Side-chain replacements in a minibinder against ribonuclease T1

The target is a bacterial ribonuclease T1.

Target sequence: MTRSLLRRAGLLLALALPACAPPGGESAAAPSSPPPITAPAPAAEAAPRTDPRSGLLLVRVSALPREGQEVLRQIAQGGPFRYEKDGSTFGNREGLLPAEVRGYYREYTVPTPGESDRGARRIVCGGRPVTSTAECYYTADHYASFRRVLP

Starting binder: MRRYDRYDDRYSDEDDYPARLLVREEMEKLRRRLEYVPPRERKRIIENKARKIRRKAEELGYPPPPYKYQIKAYQRRLQ

Predicted starting complex, target first:
């Protein structure tokens, strides 16, 4: 007779709680967990930083100086160009660009605002026709380094 | 001729290359030596080399744009 209360135990916990508690138990709380961790890491690697043809770092057209973006448009139109040497052959004698025959590359001045000289900025484009901007390279340091321009 | 003679307007890759080569060769030699130089002393040594290269370029009659920008580029890389 003393034990008539035992029934109290069984029913109570079993029933209602399963669906409502989960938090701590299931690590679900921790889930947080991190599925996100998986996704972000791959994204960081998905963006190629280098051009497979040249091995150079990329630069988007939109990240060029405004003057560089304008020069690309002028190239595509066949000019006019501001500087007497614009469109002249770039020899690639340092070998910083992919090896090609003489005459494959042409150079263009990118004006630097406030400079009275041509400054250090250039665009070099290769291939045919001469109005093509499909393969262009940008230097801000007077041919000491280049980046591949990404259209 | 009434317009001032601006050497910069006449510089093509072919005109610039000898000055670029001078800077590149001298700075590359320096880069190798800097491995044996304490980091705190590197800036002074790089600046001294840059002055020597400028003086050499002037003696050879090179206009400043071909070498002045190249020297700045290498100074930034080596420091």
């Amino acid at each position: 007779m003393t034990r008539s209360l035992l029934r109290r135990a069984g029913l109570l916990l079993a029933l209602a709680l399963p669906a409502c508690a989960p938090p701590g138990g299931e690590s679900a709380a921790a889930p947080s967990s991190p599925p996100p961790i998986t996704a972000p890491a791959p994204a960081a690697e998905a963006a190629p930083r280098t051009d497979p043809r040249s091995g150079l770092l990329l630069v988007r057209v939109s990240a060029l100086p405004r003057e560089g973006q304008e020069v690309l448009r002028q190239i595509a139109q066949g000019g006019p160009f501001r500087y007497e040497k614009d469109g002249s052959t770039f020899g690639n004698r340092e070998g910083l660009l992919p090896a090609e025959v003489r005459g494959y590359y042409r150079e263009y001045t990118v004006p630097t605002p406030g400079e009275s000289d041509r400054g250090a900025r250039r665009i070099v484009c290769g291939g045919r026709p001469v109005t093509s901007t499909a393969e262009c390279y940008y230097t801000a340091d007077h041919y000491a380094s280049f980046r591949r321009v990404l259209p | 001729m009434r317009r001032y003679d601006r050497y910069d307007d006449r510089y093509s890759d072919e005109d610039d290359y000898p000055a670029r080569l001078l800077v590149r060769e001298e700075m590359e030699k320096l880069r190798r030596r800097l491995e044996y130089v304490p980091p705190r002393e590197r800036k002074r040594i790089i600046e001294n080399k840059a002055r020597k290269i400028r003086r050499k370029a002037e003696e050879l009659g090179y206009p400043p744009p071909p070498y002045k920008y190249q020297i700045k580029a290498y100074q930034r890389r080596l420091q």

All structures here are computed, and every verdict on binding comes from assessing their interfaces, not from measurement.

The starting binder is the first template, the best design so far, against which a step is judged. The first step puts arginine in place of Asp8 and Asp9, valine in place of Asp13 and threonine in place of Arg76. Binder Asp8 and Asp13 hydrogen-bond to the target backbone at Arg118 and Gly91; the others only graze the target. Predicted binding is greatly reduced. No reliable pose emerges, perhaps because those bonds are lost.

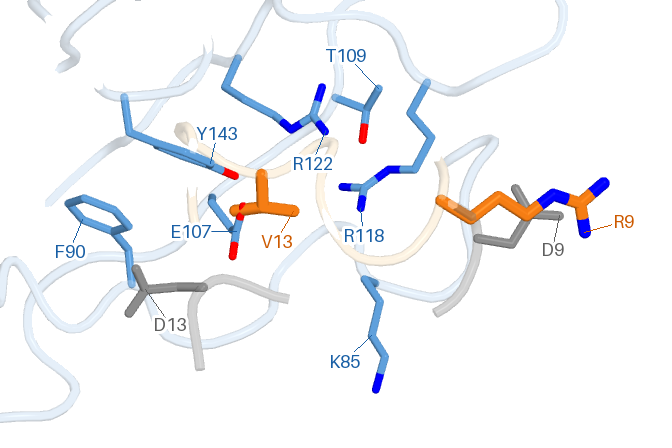
Valine in place of Asp13 and arginine in place of Asp9, overlaid on the template pose near target Phe90 and Arg118, with old side chains gray, new ones orange and target residues blue. The close-ups each come from a single predicted structure, whose polar contacts are dashed; the description keeps to bonds found in a majority of the models.

Next come methionine in place of Leu21, which has no steady contact, and arginine in place of Gln70, which hydrogen-bonds to the backbone of target His142. The pair is predicted to be neutral, and the template stays. Met21 packs on target Glu94 and Arg70 forms a salt bridge with it, so added contacts need not bring a gain.

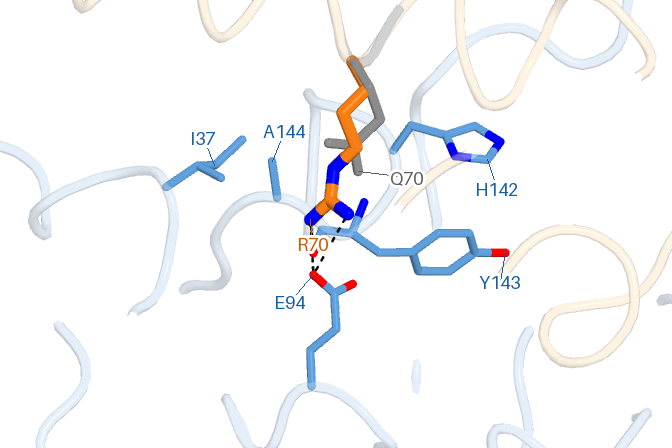
Arginine in place of Gln70 near target Glu94 and Tyr143, with the old binder overlaid.

Step three tries aspartate in place of Arg10, which brushes target Lys85, and valine in place of Arg77, which pairs with target Asp141 and hydrogen-bonds to Ala144 and Ser145. The calculation strongly disfavors this, finding no dependable pose. Valine's lack of reach and charge is a plausible cause.

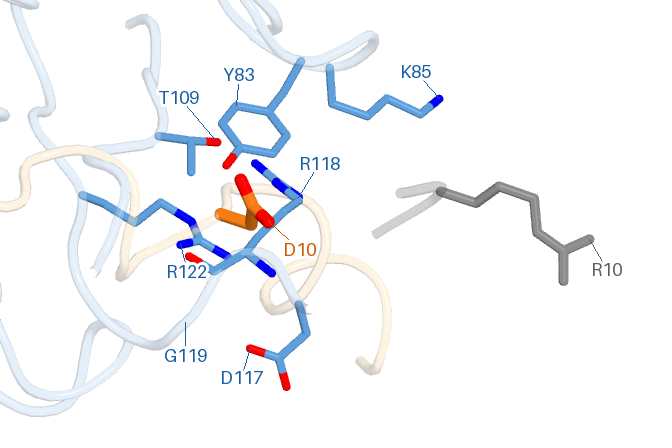
Aspartate in place of Arg10, overlaid on the template pose near target Lys85 and Arg118.

Step four has histidine in place of Arg6, phenylalanine in place of Ser12, lysine in place of Arg20 and isoleucine in place of Gln70. Arg6 is free, while the others meet target Lys85, Glu94 and His142, respectively. The variant comes out far behind in the prediction. Its placement is uncertain, so no single replacement can be blamed.

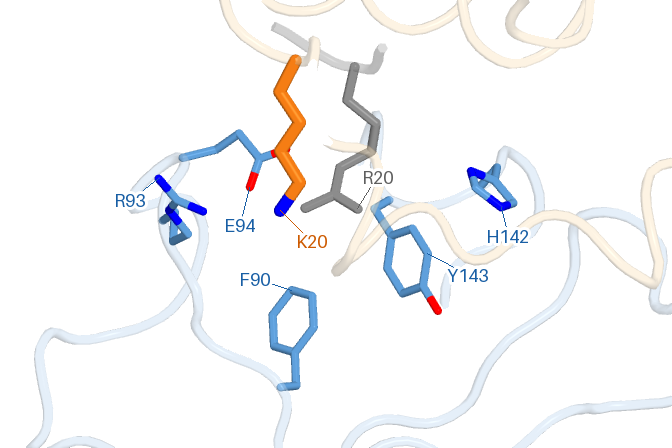
Lysine in place of Arg20, overlaid on the template pose near target Glu94 and Tyr143.

Now take phenylalanine in place of Tyr4, asparagine in place of Tyr11, glutamate in place of Pro65 and arginine in place of Gln70. Tyr4 is free, Tyr11's backbone bonds to target Arg118, Pro65 skims Asp117 and His142, and Gln70 bonds to His142. The set is predicted to stabilize the complex and becomes the template. In a shifted pose, Phe4 packs on target Phe81, Glu65 pairs with Arg122 and Arg70 with Glu94. Complementary charges may help, though Arg70 brought no net gain in step two.

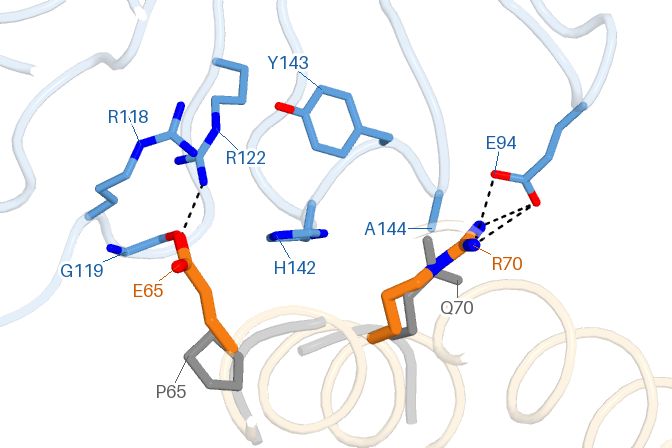
Arginine in place of Gln70 and glutamate in place of Pro65, with target Glu94, Arg118 and Arg122.

Step six brings lysine in place of Asp13, asparagine in place of Asp16, leucine in place of Ala73 and glutamine in place of Arg77. Asp13 lies on target Phe90, Asp16 grazes His142, and Ala73 and Arg77 meet Asp141. The change is predicted to be highly deleterious. The pose moves, and Lys13, Asn16 and Gln77 hold no steady contact, suggesting that anchors at 13 and 77 are missed.

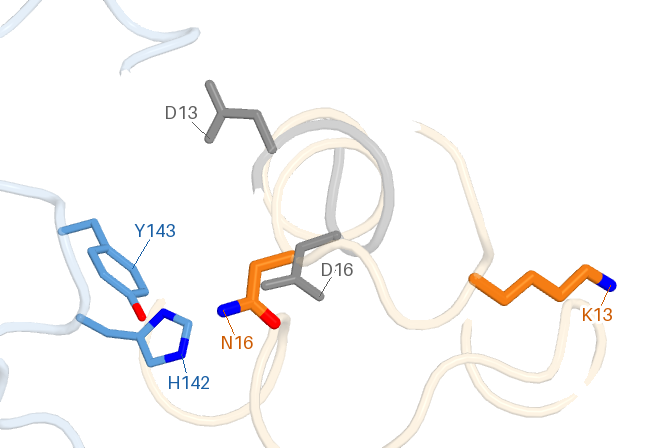
Lysine in place of Asp13 and asparagine in place of Asp16, with target His142 and Tyr143 and the old binder overlaid.

Consider lysine in place of Asp15, which pairs with target Lys85, and glutamate in place of Tyr69, which hydrogen-bonds to target Glu115 and Asp117. Predicted binding falls sharply. The Lys85 bridge disappears and Glu69 sits beside both acids, which probably repel it.

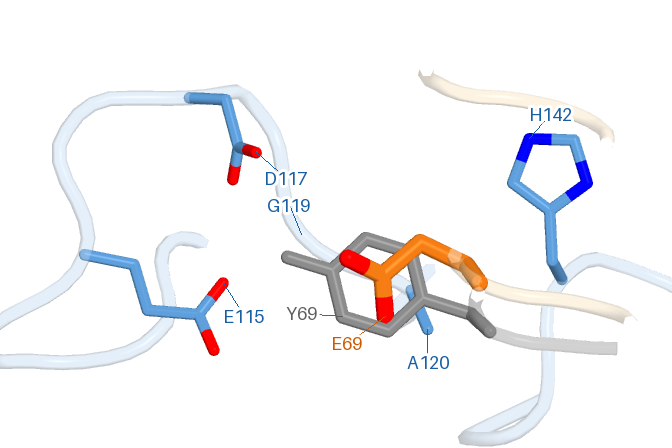
Glutamate in place of Tyr69, with target Glu115 and Asp117.

Step eight sets glutamine in place of Met1, tyrosine in place of Phe4 and Arg70, and phenylalanine in place of Ala57. Met1 and Phe4 rest on target Phe81, Arg70 pairs with Glu94, and Ala57 is free. These are predicted to destabilize the complex greatly. The pose shifts and the Phe81 packing goes. Tyr70 lies along target His142 to Ala144 but cannot form the salt bridge, a likely cost.

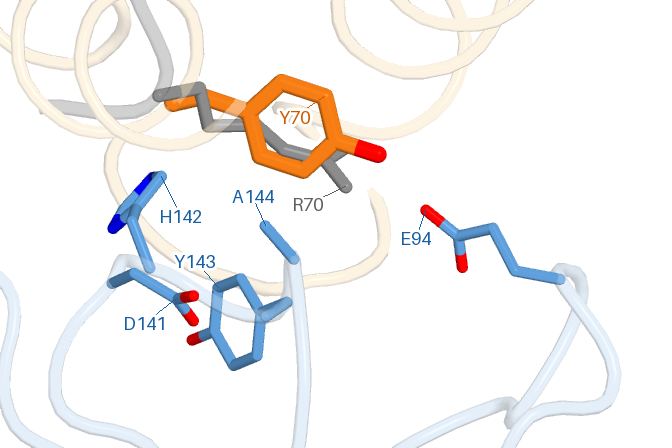
Tyrosine in place of Arg70, with target Glu94, His142 and Tyr143.

Step nine combines methionine in place of the uninvolved Leu21 with alanine in place of Pro66, which packs on target His142. This comes out ahead in the prediction and is carried forward. Met21 packs on target Glu94, while Ala66 hardly reaches His142. Alanine may suit the helix better than proline, but neither replacement is tested alone.

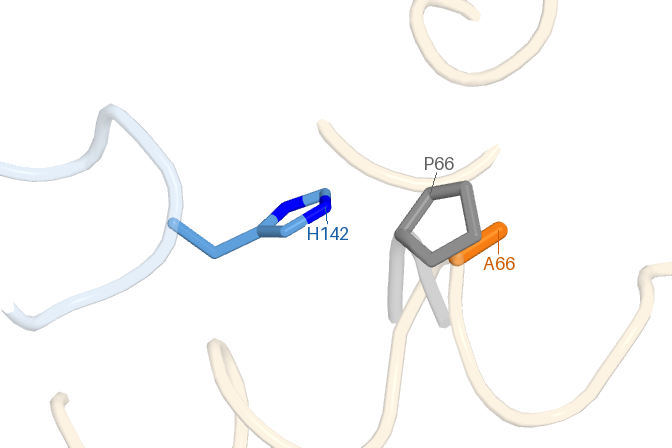
Alanine in place of Pro66, with target His142.

Step ten places isoleucine in place of Met1, arginine in place of Asp9 and Asn11, and glutamate in place of Tyr17. Only Tyr17 has a steady contact, against target Arg93. The variant is heavily disfavored by the calculation. Glu17 gains a salt bridge to Arg93, but the pose shifts, possibly because the new arginines approach target Arg102 and Lys85.

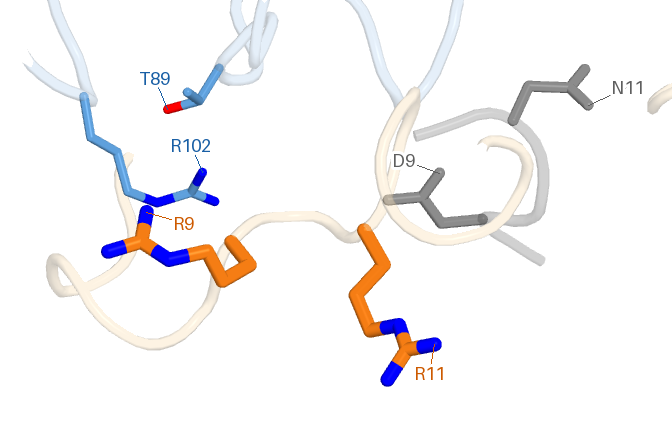
Arginine in place of Asp9 and Asn11 near target Thr89 and Arg102, with the old binder overlaid.

Then comes tyrosine in place of both Arg6, which is free, and Lys68, which pairs with target Asp117. Predicted binding is much reduced. Tyr6 packs on target Glu84, but Tyr68 finds no partner, so the lost salt bridge is the likelier cause.

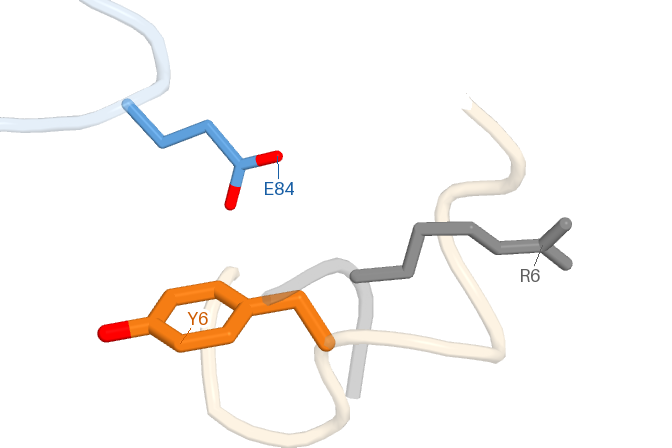
Tyrosine in place of Arg6, with target Glu84.

Step twelve uses aspartate in place of Tyr17, which rests on target Arg93, and arginine in place of Glu65, now close to target Asp117. The prediction puts it far behind, with no trustworthy pose. Both charges look complementary, so these contacts do not explain the result.

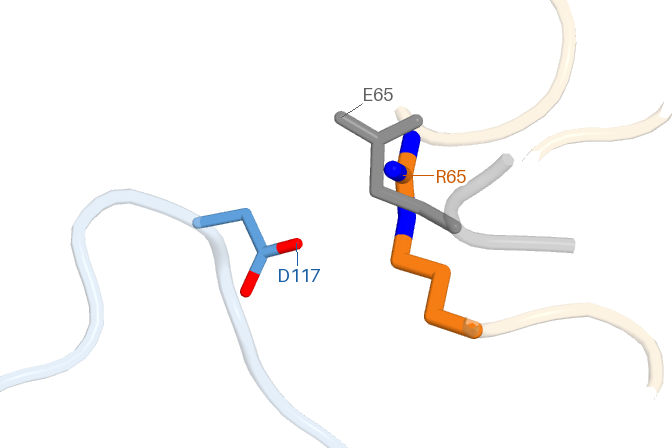
Arginine in place of Glu65, with target Asp117.

With valine in place of Phe4 and serine in place of Asp5, step thirteen alters residues that lack steady contacts in this template. Predicted binding is essentially unchanged, and the template is kept. The new residues also stay clear, suggesting tolerant positions.

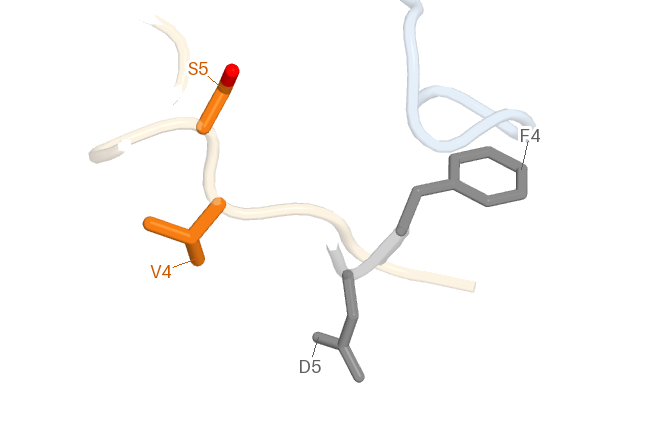
Valine in place of Phe4 and serine in place of Asp5, with the old binder overlaid and no target residue near enough to draw.

Step fourteen has methionine in place of Tyr69, which bonds to target Glu115 and Asp117, and lysine in place of Ala73, which packs on Asp141. The pair is predicted to be strongly deleterious, and no pose is convincing. Methionine lacks the bonding hydroxyl, and lysine may be too large.

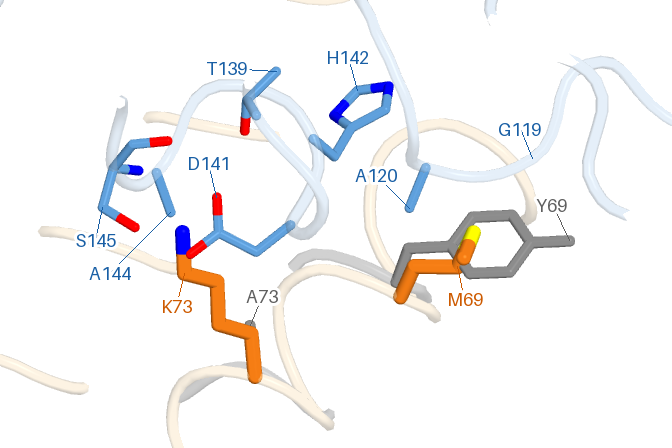
Methionine in place of Tyr69 and lysine in place of Ala73, overlaid on the template pose near target Ala120 and Asp141.

Next are glutamate in place of Arg24 and Arg70, aspartate in place of Glu65 and lysine in place of Ala66. Both arginines pair with target Glu94, Glu65 lies on Asp117, and Ala66 skims His142. The calculation disfavors this severely and yields no secure pose. Attraction to Glu94 has presumably turned into repulsion.

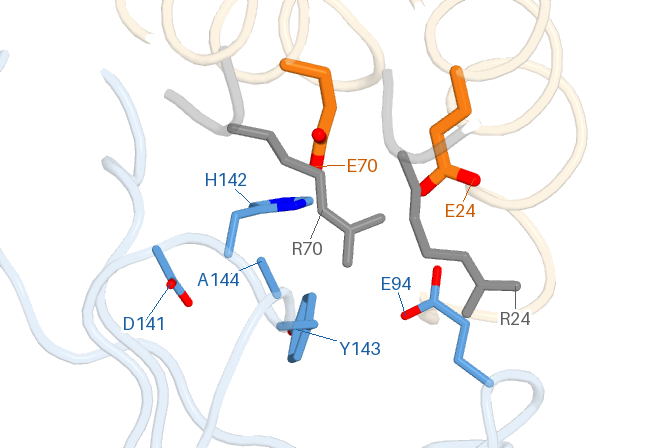
Glutamate in place of Arg70 and Arg24, with target Glu94 and Tyr143.

Step sixteen joins tyrosine in place of the free Phe4 to glutamate in place of Tyr69, the partner of target Glu115 and Asp117. It is predicted to destabilize the complex. Tyr4 reaches target Phe81, but in the shifted pose Glu69 leaves those acids and binder Lys68 and Arg77 lose their salt bridges. Again, an acid seems unsuited to position 69.

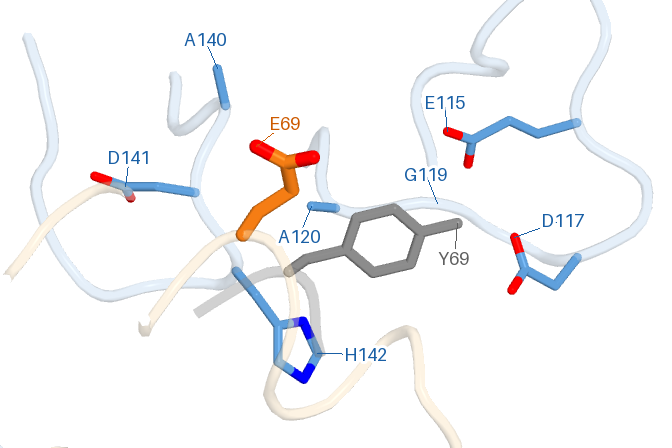
Glutamate in place of Tyr69, with target Asp117, Ala120 and Asp141.

Step seventeen tries lysine in place of Glu65, beside target Asp117, and valine in place of Arg70, which bonds to target Glu94 and Tyr143. It comes out far behind in the prediction. The pose moves, Lys65 only grazes Asp117, and Val70 merely packs on His142. Losing arginine's polar contacts probably contributes.

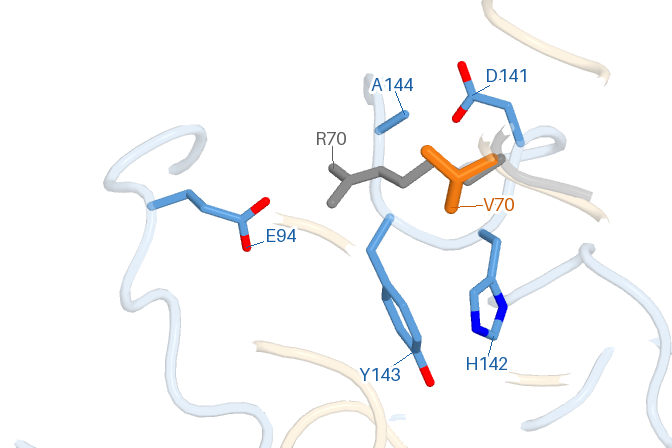
Valine in place of Arg70, with target Glu94 and His142.

Step eighteen puts leucine in place of Tyr17, which packs on target Arg93, and lysine in place of Arg24, which pairs with target Glu94. This is predicted to be beneficial and becomes the template. Both contacts persist, so they leave the gain unexplained.

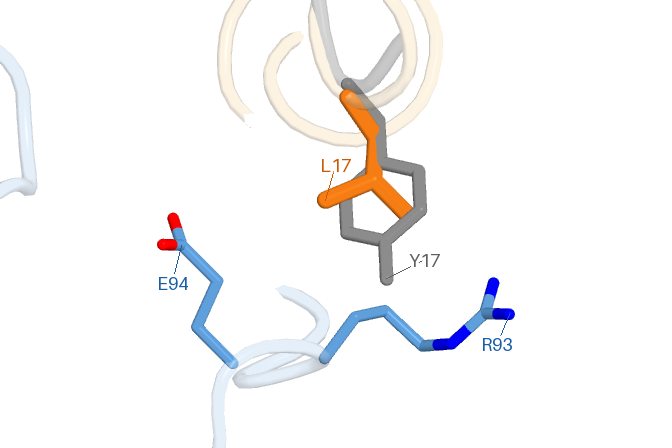
Leucine in place of Tyr17, with target Arg93 and Glu94.

That design, carrying the replacements of steps five, nine and eighteen, is the best overall. Its modelled interface is confident, and it comes out far ahead of the start in the prediction.

Final binder: MRRFDRYDDRNSDEDDLPARMLVKEEMEKLRRRLEYVPPRERKRIIENKARKIRRKAEELGYPPEAYKYRIKAYQRRLQ

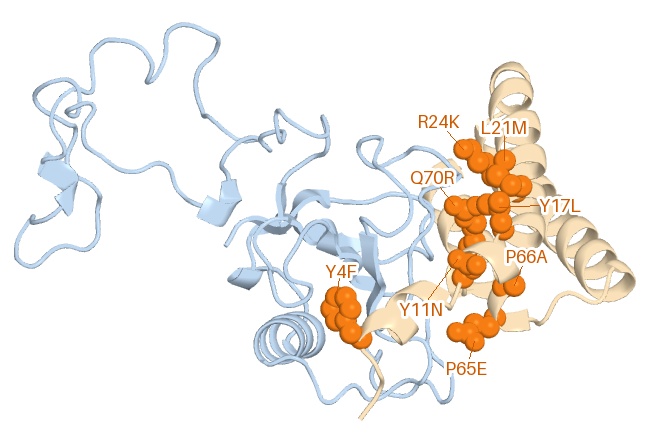
The final complex, with the target pale blue, the binder pale orange and side chains that differ from the start as orange spheres.

The predictions favor a binder that meets this target's acids with basic side chains: Arg20, Lys24 and Arg70 around target Glu94, Lys68 at Asp117, and Arg77 at Asp141. Binder Tyr69 supplies a ring to pack on target Gly119 and Ala120 and hydrogen bonds to Glu115 and Asp117. The best design also keeps Asp13 at target Phe90 and Gly91, Glu65 toward Arg122, a small Ala73 against Asp141, and nonpolar Leu17 and Met21 on Arg93 and Glu94. Binder positions 4 and 5 appear more forgiving.

The calculations argue against acids at binder positions 17, 24, 69 and 70, bases at 65, and giving up the positive charge at 68, 70 or 77. Because replacements always came in groups, each of these preferences is an inference.